Substitutions in a minibinder against a PIG-L family deacetylase

The binder covers a largely polar surface of a PIG-L family deacetylase, made of one face of a helix, a neighboring strand and the loops around them. All structures and outcomes here come from computational assessment of the interface, not from experiment.

Target sequence: MKKVLVIAPHPDDETLGCGGTLLKHIANEDEVSWLIVTGMHSNLGHTDEQIDRREREIAKVKTMYGFNNVYNLKLPTTNLDTIPMQSIVAQIGTVINQLEPEIMYLPYRGDVHSDHKVVFDAVVSCSKWFRYSSVKKVLAYETLSETDFGINPDNNGFRPNVFSDITPYLEKKLDILNVFQSEMGEFPFPRSNQAVQAQARVRGVAAGCESAEAFMLLKEIL

Starting binder, 66 residues: QNYEDFTDEDAAIFEDFVDNQFEMQEQNGEAGDEDSLDFFEEAIIEMAGPDTPAAKAAFKRIEAAR

Binder helix 1 runs along the target's strand and loop from Asn69 to Lys74 and also reaches Ile83 and Gln91. Binder helix 2 lies against the target helix spanning Gln86 to Gln98. Each mutant is made from and compared with the baseline, the best design so far.

1. Ser36Asp replaces a helix 2 serine that hydrogen-bonds to target Gln98. The substitution is expected to weaken binding. The mutant has no reliable modelled placement, so its contacts are unknown. A larger, charged side chain may fit poorly where the hydroxyl sits.

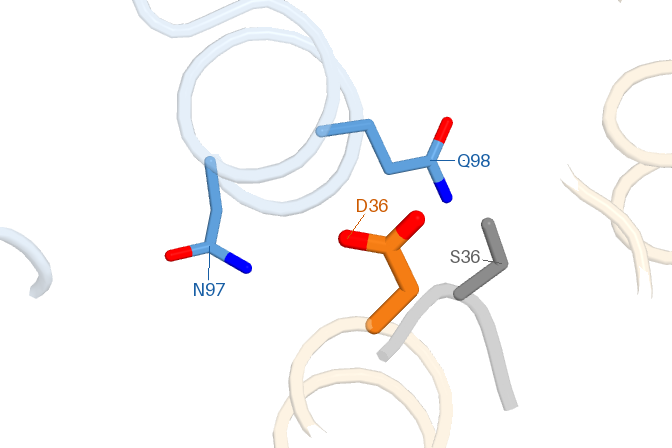
Ser36Asp beside target Asn97 and Gln98, with the old side chain gray, the new one orange and target residues blue. Each close-up shows one of several predicted models, with close polar atoms joined by dashes; the description keeps to bonds found in a majority of the models.

2. Met24Phe/Met47Arg changes both interface helices. Met24 rests on target Tyr71, Asn72 and Leu73, and Met47 on target Ser87 and Ala90. Under this pair, predicted affinity moves sharply downward, and no dependable complex emerges. Flexible, nonpolar methionine may suit these patches better than a rigid ring or a charge, though either substitution could be responsible.

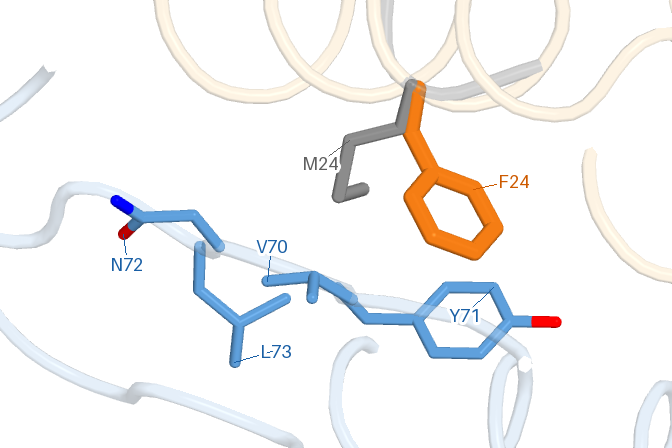
Met24Phe, overlaid on the baseline pose, with target Val70, Tyr71, Asn72 and Leu73.

3. In Asn28Leu/Phe39His, the original helix 1 asparagine touches target Asn69 and Tyr71 and hydrogen-bonds to the Val70 backbone. The helix 2 phenylalanine lies against target Asn97 and Gln98. The mutant enters as a large predicted regression from the baseline, with uncertain docking. Leucine has no side-chain amide to offer the strand backbone, which may account for part of the loss.

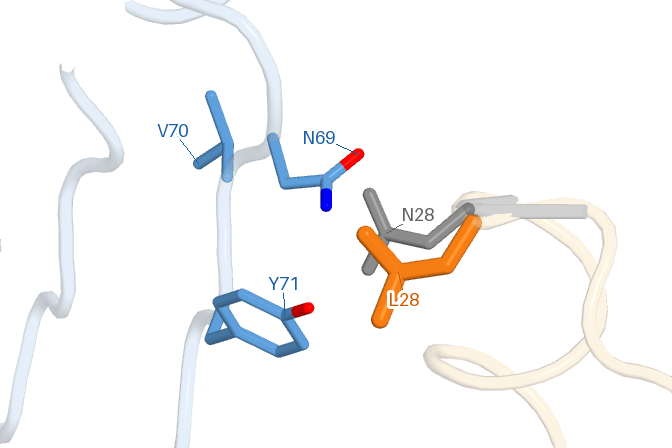
Asn28Leu, superposed on the baseline pose, near target Asn69, Val70 and Tyr71.

4. Gln21Ile/Phe39Val alters a helix 1 glutamine that only grazes target Thr94, along with the ring lying on target Asn97 and Gln98. Given these substitutions, the mutant is expected to fall far short of the baseline in binding. It cannot be placed with confidence. Both new residues are beta-branched and might destabilize their helices.

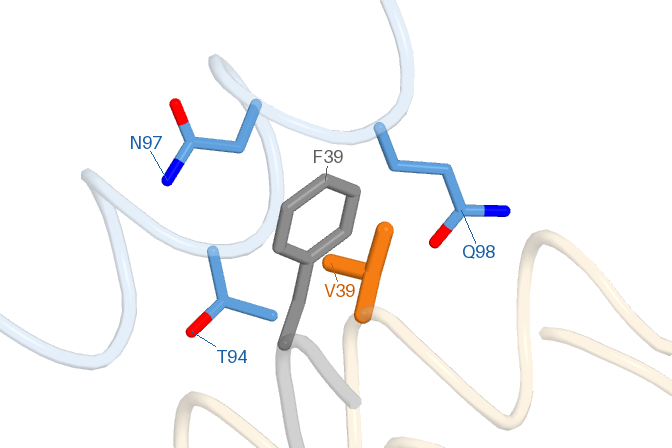
Phe39Val with target Thr94, Asn97 and Gln98.

5. Ile13Lys/Asn28Val changes two helix 1 residues: Ile13, which contacts target Ile83, and Asn28, which bonds to the target's Val70 backbone. I'd call this a heavy loser for predicted binding. No trustworthy pose results. Plausibly, lysine's charge is unwelcome at a hydrophobic contact, and valine, like leucine, cannot replace the asparagine's hydrogen bond.

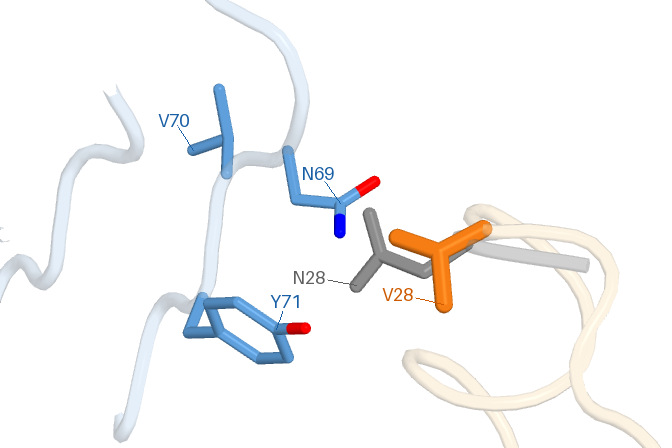
Asn28Val, overlaid on the baseline pose, beside target Asn69, Val70 and Tyr71.

6. Ser36Pro/Glu46Asp falls within helix 2. Ser36 bonds to target Gln98, while Glu46 touches target Gln86 and Ala90 and makes a backbone hydrogen bond with Gln86. Against the baseline, the predicted binding outcome is a large loss. The bound arrangement is unresolved. Proline lacks both the hydroxyl and the backbone NH of serine, and the shorter aspartate may give up packing.

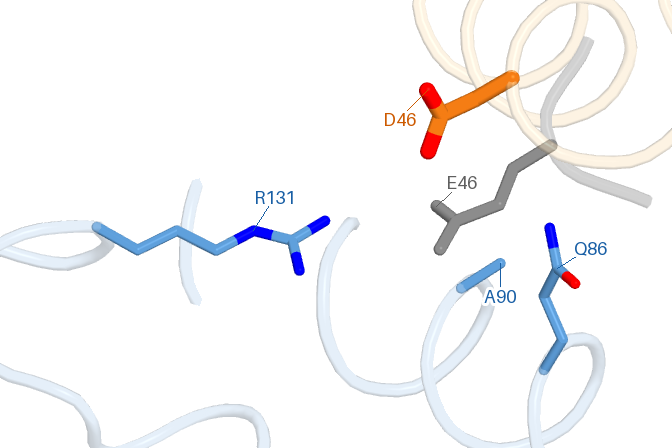
Glu46Asp, superposed on the baseline pose, with target Gln86, Ala90 and Arg131.

7. Met24Thr/Ser36Asn replaces the methionine covering target Tyr71 to Leu73 and the serine bonded to target Gln98. The pair is expected to weaken binding. Again there is no reliable pose. Threonine may be too short to cover the strand, and asparagine may be too large for position 36.

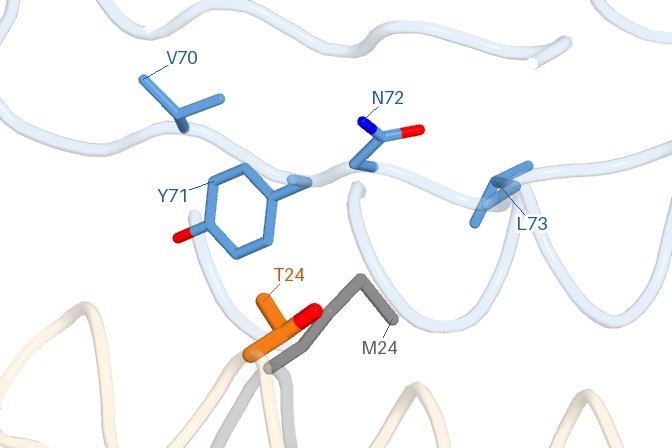
Met24Thr facing target Val70, Tyr71, Asn72 and Leu73.

8. Phe40Leu/Glu46Asp changes a helix 2 phenylalanine with no persistent target contact and the glutamate lying on target Gln86 and Ala90. Under these substitutions, computed affinity moves downward. Leu40 stays off the target. Asp46 keeps the backbone bond with Gln86 and forms a salt bridge with target Arg131, but no longer packs against Gln86 or Ala90. That lost packing, or a change within the binder around Leu40, may outweigh the bridge.

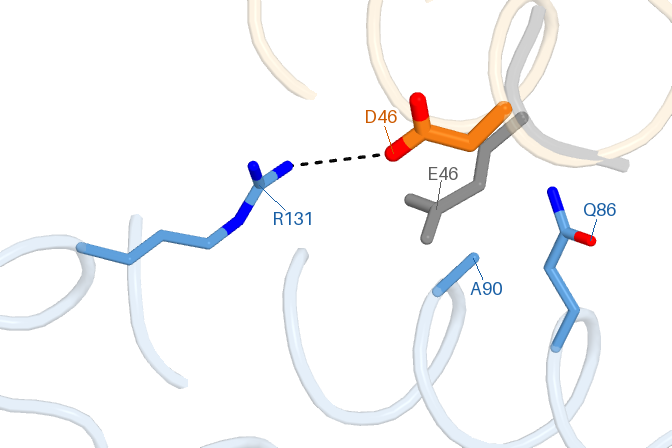
Glu46Asp among target Gln86, Ala90 and Arg131.

9. Glu30Asn/Phe39Ala replaces a loop glutamate, which hydrogen-bonds to target Tyr71 and touches Gln98, and the ring on target Asn97 and Gln98. This enters as a predicted improvement in binding, and both substitutions join the baseline. Asn30 merely brushes target Asn69, while Ala39 still contacts Asn97 and Gln98. Binder Gln21 now hydrogen-bonds to Gln98, and Ser36 trades its own bond there for packing. Binder Ala43 shifts from target Ala90 to Thr94, and Asn28 leaves target Tyr71. Small, helix-favoring alanine may let helix 2 settle as histidine and valine might not, but removing the loop charge could matter as well.

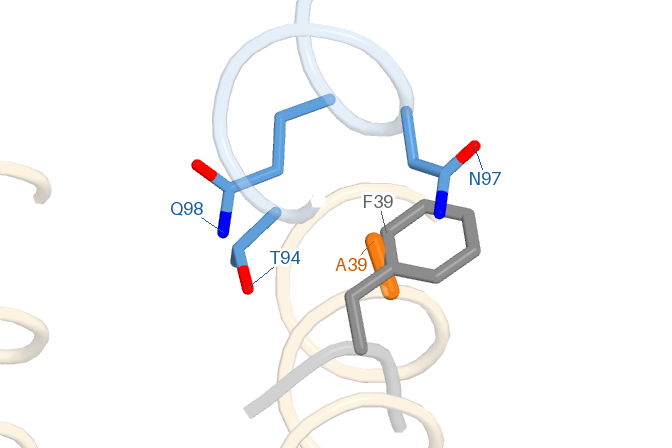
Phe39Ala with target Thr94, Asn97 and Gln98.

10. Ile13Leu reshapes a helix 1 side chain that, in the new baseline, touches target Ile83 and Pro84. Given this substitution, the mutant is expected to roughly equal the baseline in binding, and it is not kept. Leu13 contacts only Ile83, and binder Ala39 loses touch with target Gln98. This hydrophobic patch seems to accept either aliphatic shape.

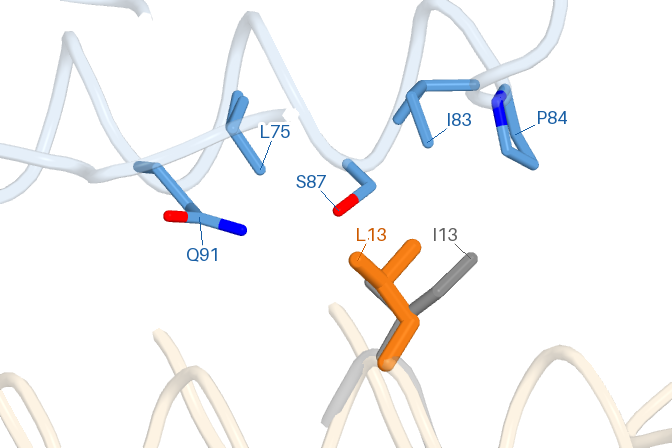
Ile13Leu near target Leu75, Ile83, Pro84, Ser87 and Gln91.

11. Asp35Lys reverses the charge of a helix 2 residue that has no lasting contact with the target. I'd call it a winner for predicted binding, and it carries forward. Lys35 lies against target Glu100 and forms a salt bridge with it. The new pairing probably outweighs both the nearby positive charge of target Lys3 and the lost contact between binder Met24 and target Leu73.

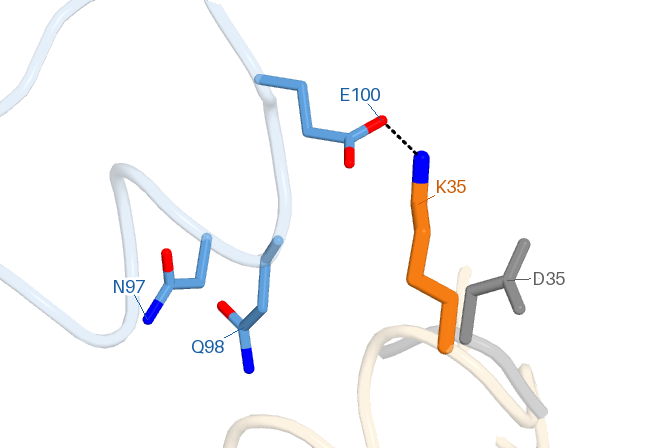
Asp35Lys with target Asn97, Gln98 and Glu100.

12. Gln1Arg changes the binder's N-terminal residue, which skims target Gln86. Compared with the baseline, the predicted binding outcome is a wash, so Gln1 stays. Arg1 hydrogen-bonds to Gln86, while binder Met47 loses a contact with target Gln91. A bond from a presumably mobile terminus may be worth little, or the two changes may cancel.

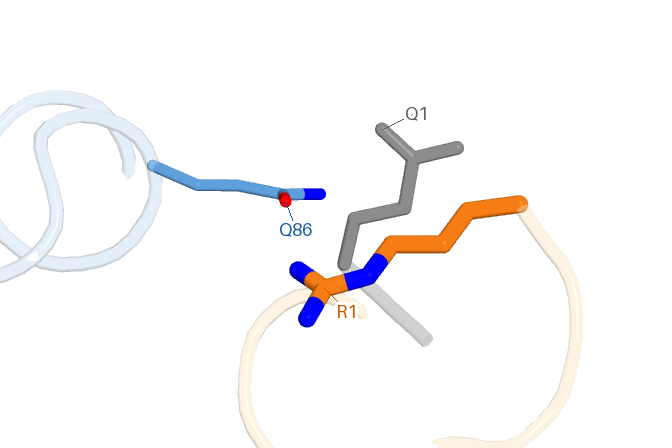
Gln1Arg beside target Gln86, with the old binder overlaid on the new pose.

13. Phe17Tyr/Gln21Met alters adjacent turns of helix 1, where Phe17 rests on target Gln91 and Gln21 hydrogen-bonds to target Gln98. The pair is expected to weaken binding greatly. Tyr17 keeps the Gln91 contact and bonds to target Thr94. Met21 lies on Thr94 with no bond to Gln98, and binder Met47 loses Gln91. The missing Gln98 bond is a likely cost, although tyrosine's added hydroxyl could also contribute.

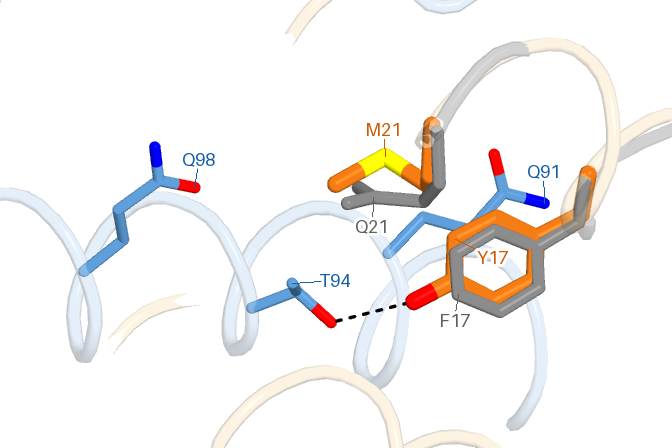
Phe17Tyr/Gln21Met facing target Gln91, Thr94 and Gln98.

14. Ala54Glu/Ile62Val changes two helix 3 residues, neither in sustained contact with the target. Under this pair, predicted affinity moves upward, and both substitutions are kept. The new residues also stay clear of the target, so the contacts do not explain the gain.

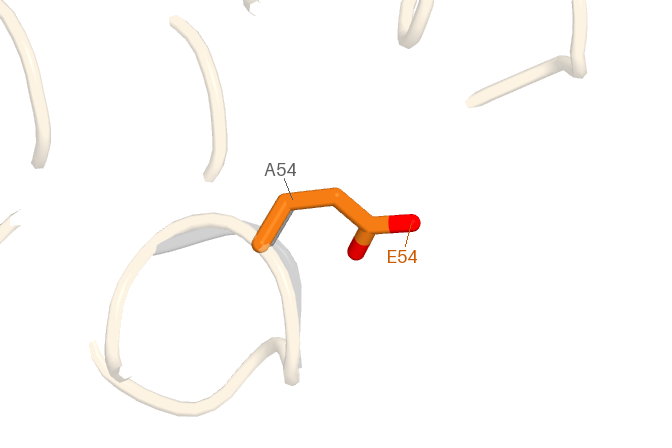
Ala54Glu, with no target residue near enough to draw.

15. Glu42Pro replaces a mid-helix 2 glutamate in marginal contact with target Asn97. It enters as a regression from the baseline in predicted binding. Pro42 just reaches target Arg131, binder Glu46 gains packing on target Gln86, and binder Ala43 comes off target Thr94. Proline probably distorts the helix by interrupting its backbone hydrogen bonds.

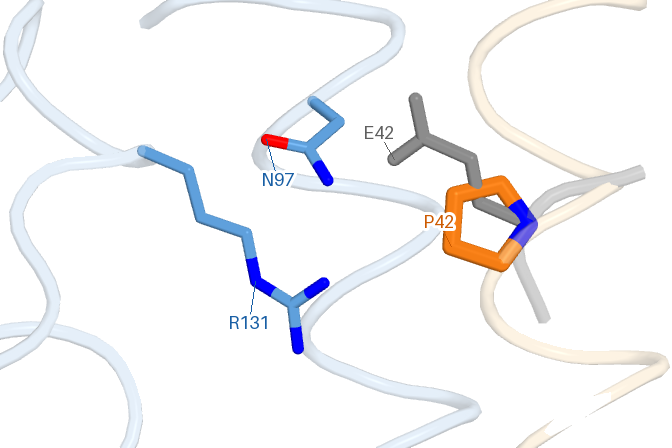
Glu42Pro with target Asn97 and Arg131.

16. Phe17Ser/Gln21Trp replaces the helix 1 ring on target Gln91 and the amide bonded to target Gln98. Given this pair, binding is expected to fall far below the baseline. Ser17 hydrogen-bonds to Gln91 and Trp21 sits on target Thr94. Binder Gln25 picks up a bond to Gln98, and Met24 regains target Leu73. However, the binder loses the Glu23 salt bridge to target Lys74, the Ser36 backbone bond with Gln98 and the Ala43 contact with Thr94. Moving bulk from position 17 to 21 may unseat both helices.

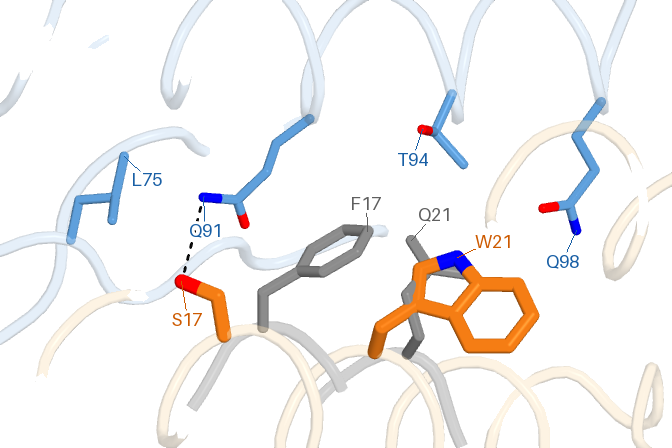
Phe17Ser/Gln21Trp with target Leu75, Gln91, Thr94 and Gln98.

The best design carries Glu30Asn/Asp35Lys/Phe39Ala/Ala54Glu/Ile62Val. It is predicted to bind far better than the start, and its interface is modelled with confidence.

Final sequence: QNYEDFTDEDAAIFEDFVDNQFEMQEQNGNAGDEKSLDAFEEAIIEMAGPDTPEAKAAFKRVEAAR

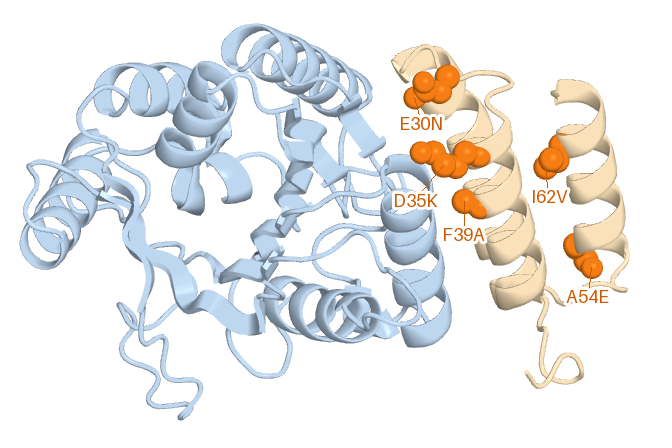
The final complex, with the target pale blue, the binder pale orange and side chains that differ from the start as orange spheres.

On binder helix 1, the predictions favor an aliphatic residue at 13 for target Ile83, phenylalanine at 17 for Gln91, and glutamine at 21 to bond with Gln98. Along the target strand, they favor keeping binder Asn20 and Asn28 for the backbone of Asn72 and Val70, Met24 over Tyr71 and Asn72, and Glu23 opposite Lys74. Positions 20 and 23 are never varied, so their case rests on modelled contacts.

On helix 2, they favor lysine at 35 for target Glu100, the only gain traced to a single substitution. Small residues at 36, 39 and the unvaried 43 fit against target Gln98, Asn97 and Thr94. Longer ones follow, with binder Glu46 reaching target Ala90 and Arg131, and Met47 covering Ala90 and Gln91.

The predictions disfavor proline in helix 2 and aspartate at 36. Judging from paired substitutions only, they also discourage a charge at 13, hydrophobic replacements for the amides at 21 and 28, shortening Glu46, and replacing Phe17 or either interface methionine. An extra hydrogen bond or salt bridge is no assurance of better predicted binding when existing contacts are lost with it.